Interviewer: A leucine sits on a helix between two glutamates, in the middle of our site on the ribonuclease P protein component from Planctomycetota.

The target is: MRLYLRKKQRIVKERDFKTIFAHKCFVSNKMMRLYAAGNGLDFPRFGISISRKCGPAVVRNRLKRLAREAFRLNQHDLPAGRDYLLILTARKPINKEWSTSVMKYHTFESHFLKLVEVLSKKPCFQIDCQEQKTGPENH

The starting nanobody, numbered sequentially along its chain, is: QVQLVESGGGLVQPGGRLRLSCAASGFPTIIPRMQWYRQSPGTERELVAAIRRFLGKTDYGDSVKGRFTISRDNAKTTVYLEMNSLKPEDTATYYCSARQSGRDYWGRGTQVTVSS

The two are predicted to dock like this:
Amino acid sequence: MRLYLRKKQRIVKERDFKTIFAHKCFVSNKMMRLYAAGNGLDFPRFGISISRKCGPAVVRNRLKRLAREAFRLNQHDLPAGRDYLLILTARKPINKEWSTSVMKYHTFESHFLKLVEVLSKKPCFQIDCQEQKTGPENH
Amino acid sequence: QVQLVESGGGLVQPGGRLRLSCAASGFPTIIPRMQWYRQSPGTERELVAAIRRFLGKTDYGDSVKGRFTISRDNAKTTVYLEMNSLKPEDTATYYCSARQSGRDYWGRGTQVTVSS
Repeated sequence: MRLYLRKKQRIVKERDFKTIFAHKCFVSNKMMRLYAAGNGLDFPRFGISISRKCGPAVVRNRLKRLAREAFRLNQHDLPAGRDYLLILTARKPINKEWSTSVMKYHTFESHFLKLVEVLSKKPCFQIDCQEQKTGPENH
Repeated sequence: QVQLVESGGGLVQPGGRLRLSCAASGFPTIIPRMQWYRQSPGTERELVAAIRRFLGKTDYGDSVKGRFTISRDNAKTTVYLEMNSLKPEDTATYYCSARQSGRDYWGRGTQVTVSS
């Protein structure tokens, strides 16, 4: 099984972000918020938005790479047919986990997958899957 | 470090039942997509059943559809294979498998023997 992140799986347009936000299907923790919306495709797509409060561009670009890697390595495990939009927000400095020198991939991955688990149990997530999907399960 | 430990194998008569368990440890998240494979001497491993990490979607090999059921208990980090209407052809070593972050993990296997 190949673990490529193809360009068509990336959500980069502001219009697409606004559409996903308007769906209002999300969960959050202290570090991040995860939105999902049905996309009518047989594969998942991924977008990331990082507040300037998370740090300088070097830090934000590293966090983008961590997020894209977490999606890339787990894409075949994620429920298909949805766009996922991950929002990284800095709250007041509570601890050092937001520093790129401290945030490790496995810690980031764990937070991301936990949010997917919680989100996947919400009715707003399950209704989108049932209403839009008629094809075979991706993977 | 990840460990997968199978249990519940044994000798059973044709038409009988067994329940296999796979205790998973060392994953930093909820346990991933989990799979049961089996292998008889002189054959390649074949997929028996799989259960996705999310939404509980399952998949089965054609030879076991309707007879076997895979399930997971995230709180106990355990995956089960309920095997009903067992046939001599189901005799094999059964392996629990997982994939996390592009890496494959395997248990040591548990023997199932279906014989009179």

How do they meet?

Designer: Every structure and binding effect here is computed, not measured. That leucine is target Leu113, touched by the nanobody's Thr29 in CDR1 and Phe54 in CDR2. CDR3 reaches target Met1 and Glu109.

Interviewer: Does the nanobody mutation Pro28Thr compromise recognition of the target?

Designer: No, predicted recognition is about the same. In CDR1, proline grazes target Ser110, while threonine hydrogen-bonds to target His106. The new bond brings no evident benefit, so the starting design remains the incumbent.

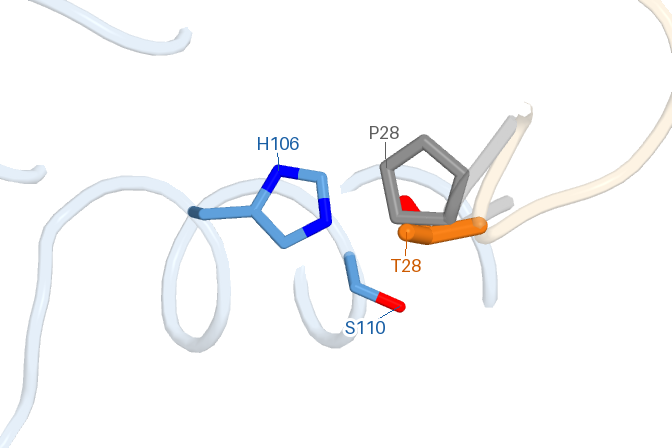
Pro28Thr beside target His106 and Ser110, with the old side chain gray, the new one orange and target residues blue. Dashes in these pictures mark polar contacts in a single prediction; the text counts only contacts that most of the models share.

Interviewer: Suppose someone swaps in Arg53Asp and Ser101Thr. Is that an upgrade?

Designer: No, a large predicted downgrade. Arg53 in CDR2 forms a salt bridge with target Asp77, and Ser101 in CDR3 hydrogen-bonds to target Glu109. The variant cannot be placed reliably. Repulsion between aspartates or crowding by threonine's methyl could be responsible.

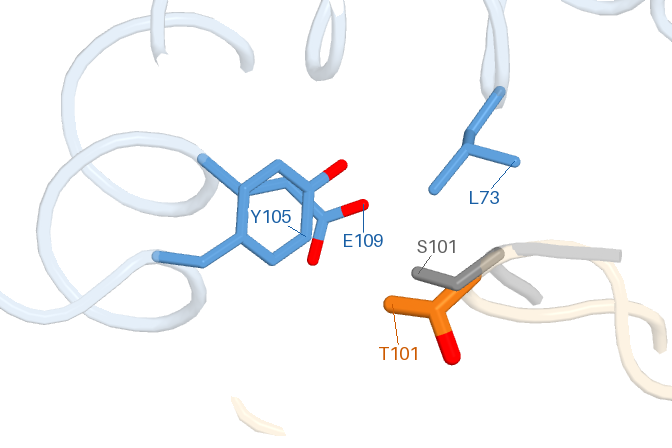
Ser101Thr beside target Leu73, Tyr105 and Glu109.

Interviewer: Does Phe54Met leave binding unchanged?

Designer: No, predicted binding goes up, making this the incumbent. Methionine keeps the ring's contacts with target Pro79, Leu113 and Val116 but drops Asp77, Leu78 and Glu117. The nanobody's Ile30 shifts onto target Leu113, and its Pro32 meets target Asp77, although Arg53's salt bridge goes. A flexible side chain may let CDR1 settle differently.

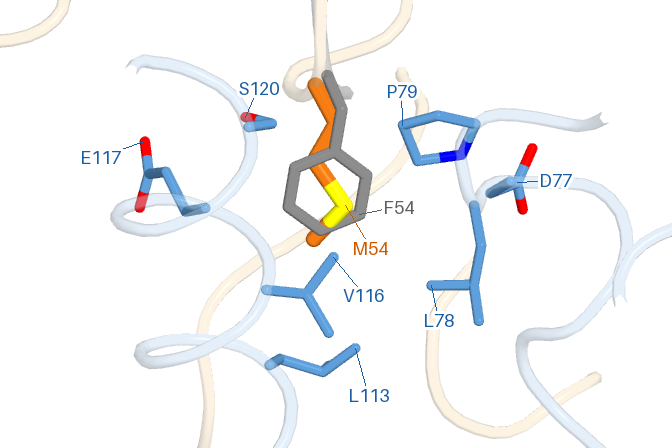
Phe54Met among target Pro79, Leu113, Val116 and their neighbors.

Interviewer: Does Thr29Lys sacrifice binding strength?

Designer: Yes, predicted strength falls sharply. Thr29 rests against target Glu109 and hydrogen-bonds to target Ser110, including its backbone. With lysine, no dependable arrangement emerges. Despite the nearby acid, a long charged chain probably cannot replace a short, close-fitting hydroxyl.

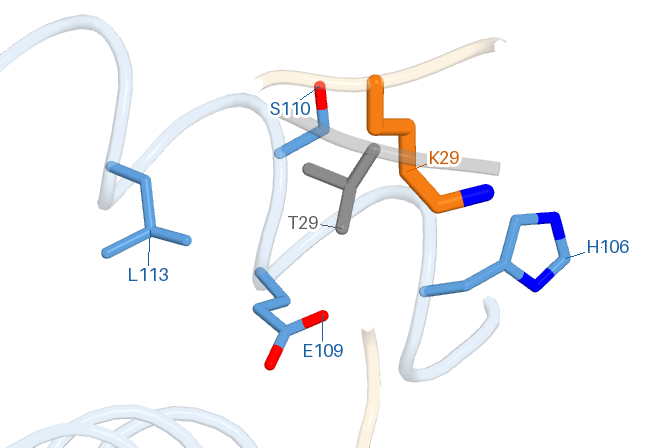
Thr29Lys beside target His106, Glu109, Ser110 and Leu113.

Interviewer: Would Pro28Ala with Gly102Gln hurt how this binder sticks?

Designer: Yes, it's predicted to hurt badly. Pro28 leans on target His106, and Gly102 in CDR3 skims target Leu3 and Leu73. The variant's placement is uncertain, so lost proline rigidity and added glutamine bulk are only possible explanations.

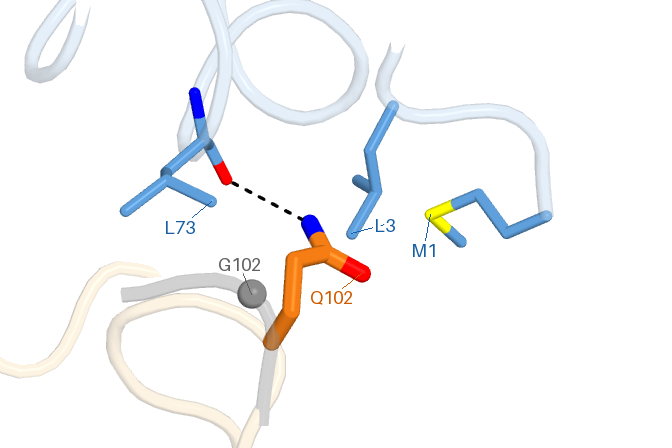
Gly102Gln beside target Met1, Leu3 and Leu73.

Interviewer: Does Pro32Leu with Met54Phe compromise recognition?

Designer: No, modelled recognition improves, and this becomes the incumbent. In CDR1, proline touches only target Asp77, whereas leucine also reaches Asn74 and Leu113. The restored Phe54 lies against target Leu78, Pro79, Val116 and Glu117. This variant differs from the start only by Pro32Leu, so leucine earns the gain over that design, probably by covering more hydrophobic surface.

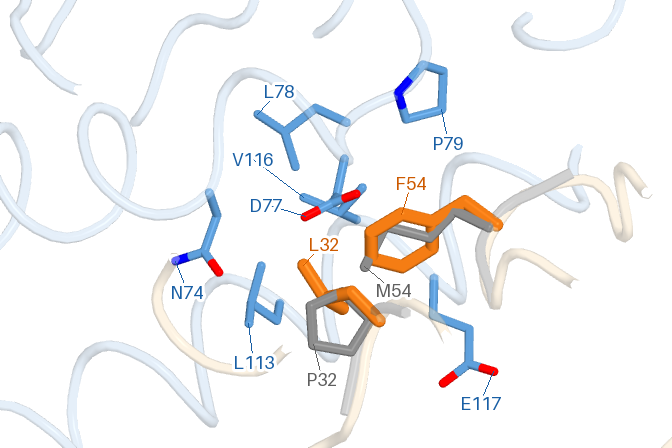
Pro32Leu and Met54Phe among target Asn74, Asp77, Pro79, Leu113 and Val116.

Interviewer: Suppose Ile30Gln and Ser101Tyr go in. An upgrade?

Designer: No, a steep computed downgrade. Glutamine gives up Ile30's hydrophobic contact with target Leu113 and finds no lasting partner. Tyrosine still hydrogen-bonds to target Glu109 and touches target Leu73, but the backbone hydrogen bond between that leucine and the nanobody's Gly102 disappears. Either loss could matter.

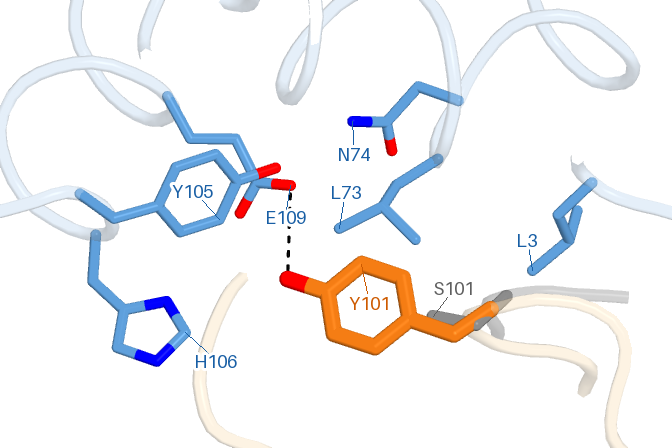
Ser101Tyr beside target Leu73, Asn74 and Glu109.

Interviewer: Does Leu55Gly with Gly102Glu leave binding unchanged?

Designer: No, predicted binding drops a long way. Leu55 in CDR2 covers target Pro79 and Ser120, which glycine has no side chain to reach. Glu102 only brushes target Leu73, without the backbone bond. The variant thus loosens its hold through both CDR2 and CDR3.

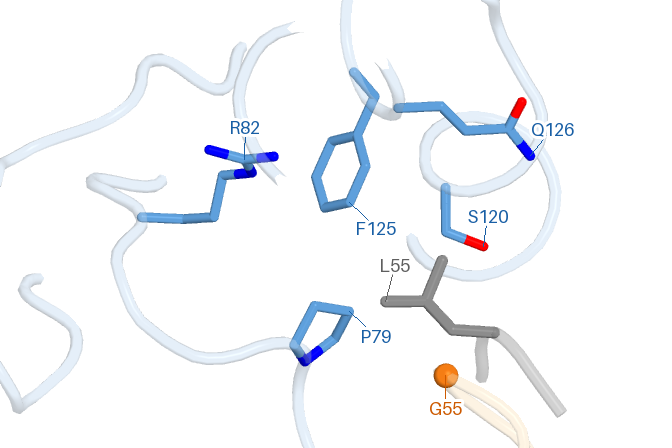
Leu55Gly beside target Pro79, Ser120 and Phe125.

Interviewer: Do Pro28Gly and Arg99Ala sacrifice strength?

Designer: No, predicted strength is roughly preserved, and the incumbent stays. Position 28 loses only a faint touch on target His106. In CDR3, Arg99 rests on target Met1, while alanine just grazes target Asp77. Neither original contact appears essential.

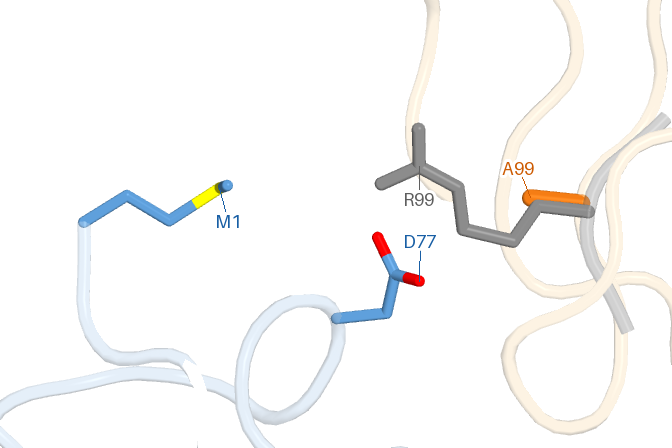
Arg99Ala beside target Met1 and Asp77.

Interviewer: Would Arg99Val alone hurt how it sticks?

Designer: No, no real effect is expected, and arginine stays. Valine likewise trades target Met1 for a glancing contact with target Asp77, suggesting that this position needs neither length nor positive charge.

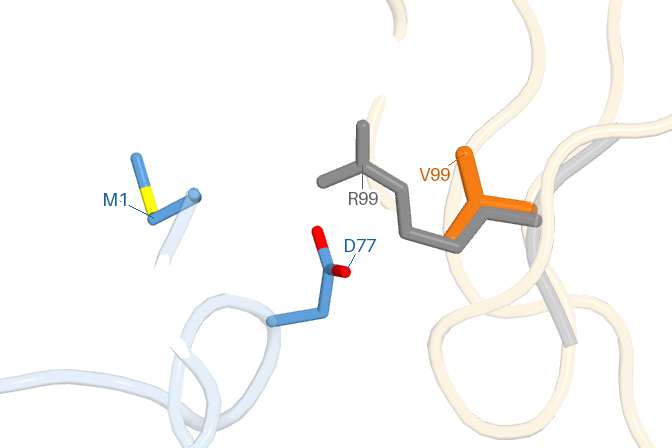
Arg99Val beside target Met1 and Asp77.

Interviewer: Do Leu32His and Phe54Tyr compromise recognition?

Designer: Yes, predicted recognition is severely compromised. Leu32 covers target Leu113, and Phe54 covers target Leu78, Pro79 and Val116, but the variant has no convincing docked position. Both mutations bring polar groups to this greasy patch, where burying them may be costly.

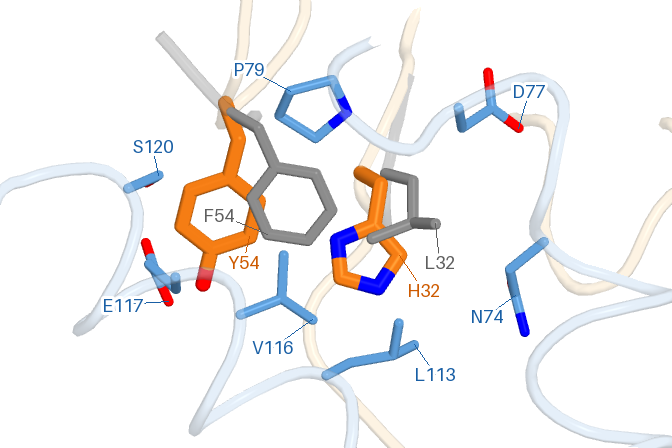
Leu32His and Phe54Tyr among target Asp77, Pro79, Leu113 and Val116.

Interviewer: Suppose it's Leu32Pro and Phe54Leu instead. Is that an upgrade?

Designer: No, a major downgrade in the predictions. Proline keeps target Asp77 but lets go of Asn74 and Leu113. Leu54 keeps target Leu78, Val116 and Glu117 but misses Pro79. Being nonpolar seems insufficient when the pair covers less of the patch.

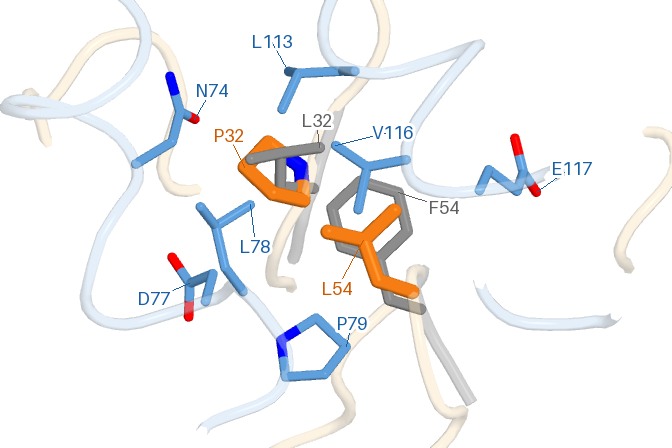
Leu32Pro and Phe54Leu among target Asn74, Asp77, Pro79 and Leu113.

Interviewer: Do Ile30Pro and Arg52Glu leave binding unchanged?

Designer: No, computed binding goes up, and both enter the incumbent. Proline keeps isoleucine's contact with target Leu113 and adds Ser110, perhaps while stiffening CDR1. In CDR2, Arg52 bonds to target Asp77 and the backbone of target His76, whereas glutamate has no stable partner. Meanwhile, the nanobody's Phe54 gains a backbone hydrogen bond to target Ser120. The new fit may outweigh the lost salt bridge, but neither mutation can be credited alone.

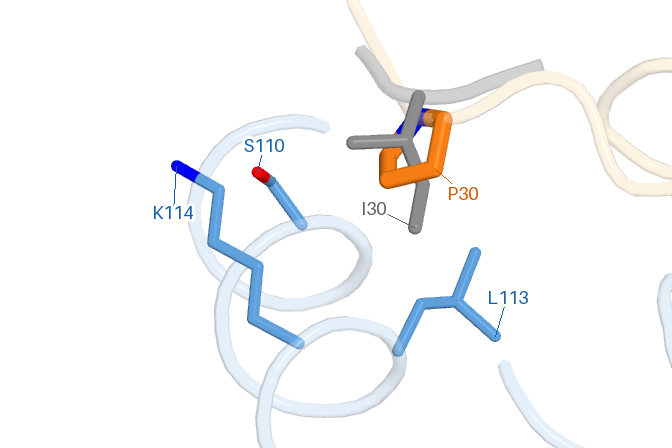
Ile30Pro beside target Ser110, Leu113 and Lys114.

Interviewer: Does Ser101Leu sacrifice strength?

Designer: Yes, a great deal of predicted strength is lost. Leucine cannot make serine's hydrogen bond to target Glu109, and no trustworthy complex forms. This lone mutation suggests that the position needs a hydroxyl, a small size, or both.

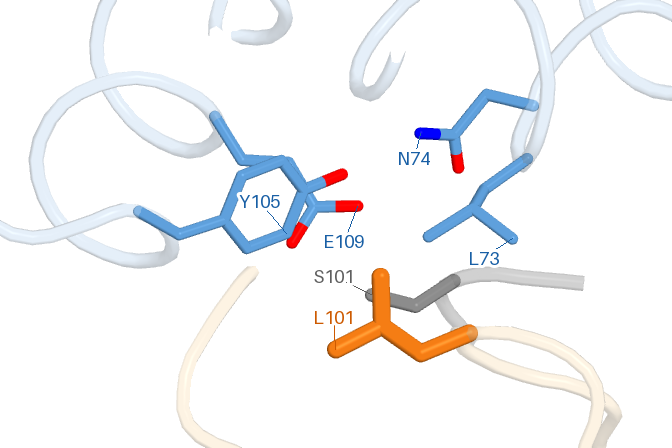
Ser101Leu beside target Leu73, Asn74, Tyr105 and Glu109.

Interviewer: Would Leu32Tyr with Ser101Ala hurt its grip?

Designer: Yes, it's predicted to hurt greatly. Tyrosine keeps target Leu113 but exchanges Asn74 and Asp77 for Glu117, and the nanobody's Pro30 slips off target Leu113. Alanine cannot hydrogen-bond to target Glu109. A displaced CDR1 and a missing hydroxyl are both plausible causes.

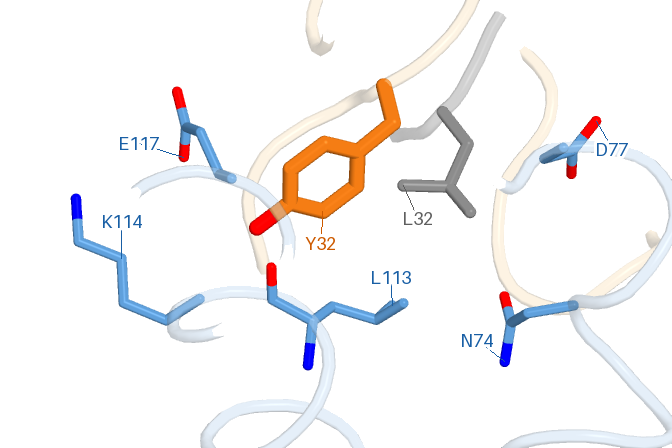
Leu32Tyr beside target Asn74, Asp77, Leu113 and Glu117.

Interviewer: Do Arg53Gln and Leu55Ile compromise recognition?

Designer: Yes, modelled recognition suffers heavily. In the incumbent, Arg53 forms a salt bridge with target Glu117, which glutamine reduces to a hydrogen bond. Isoleucine, branching nearer the backbone, loses Leu55's contact with target Pro79. Charge, shape or both may be involved.

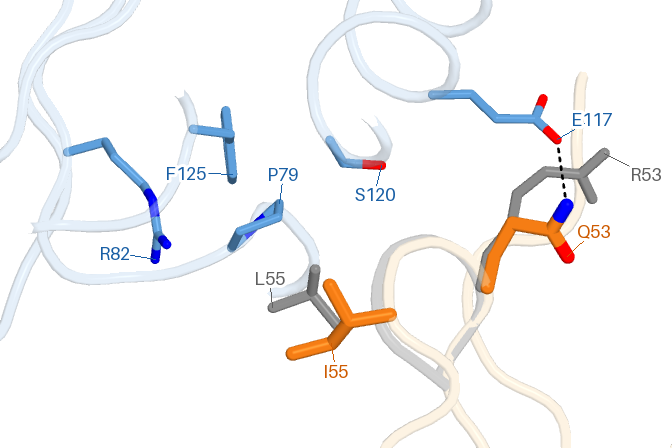
Arg53Gln and Leu55Ile among target Pro79, Glu117, Ser120 and Phe125.

Interviewer: Suppose someone swaps in Pro28Gly and Gly102Val. Is that an upgrade?

Designer: No, a predicted downgrade. Position 28 hardly engages the target either way. Valine nestles against target Leu3 and Leu73 but loses glycine's backbone hydrogen bond to the latter. Since an earlier variant tolerates Pro28Gly, valine is the likelier cause, though it isn't isolated.

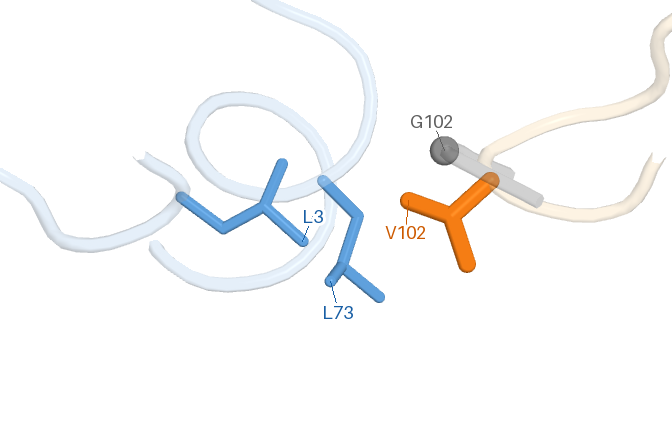
Gly102Val beside target Leu3 and Leu73.

Interviewer: Which design comes out best overall?

Designer: The one carrying Ile30Pro, Pro32Leu and Arg52Glu. It is predicted to bind far better than the start, with a confidently modelled interface.

Its sequence is: QVQLVESGGGLVQPGGRLRLSCAASGFPTPILRMQWYRQSPGTERELVAAIERFLGKTDYGDSVKGRFTISRDNAKTTVYLEMNSLKPEDTATYYCSARQSGRDYWGRGTQVTVSS

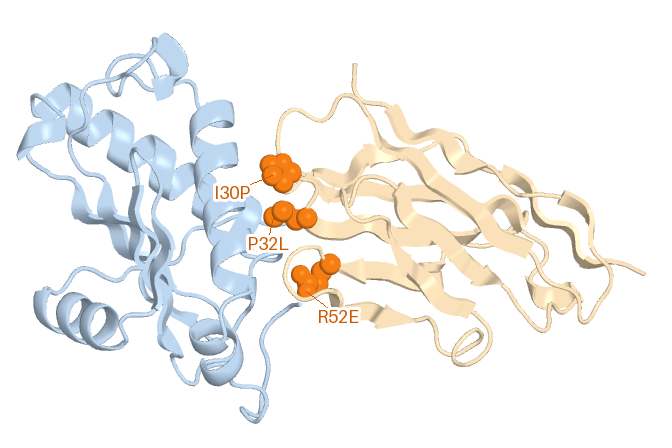
The final complex, with the target pale blue, the nanobody pale orange and side chains that differ from the start as orange spheres.

Interviewer: What does this target want from a binder?

Designer: The predictions favor hydrophobic cover over target Leu78, Pro79, Leu113 and Val116. The nanobody supplies it with Pro30, Leu32, Phe54 and Leu55, and methionine also serves at 54 alongside Pro32.

Around that patch, they favor small hydroxyl side chains at 29 and 101 for target Glu109, arginine at 53 for target Glu117, and glycine at 102 for a backbone bond to target Leu73. Nanobody positions 28 and 99 look forgiving.

They disfavor lysine at 29 and leucine at 101. Less certainly, because the mutations come in pairs, they argue against any side chain at 102, polar rings at 32 and 54, and shortening or reshaping the residues that cover the patch.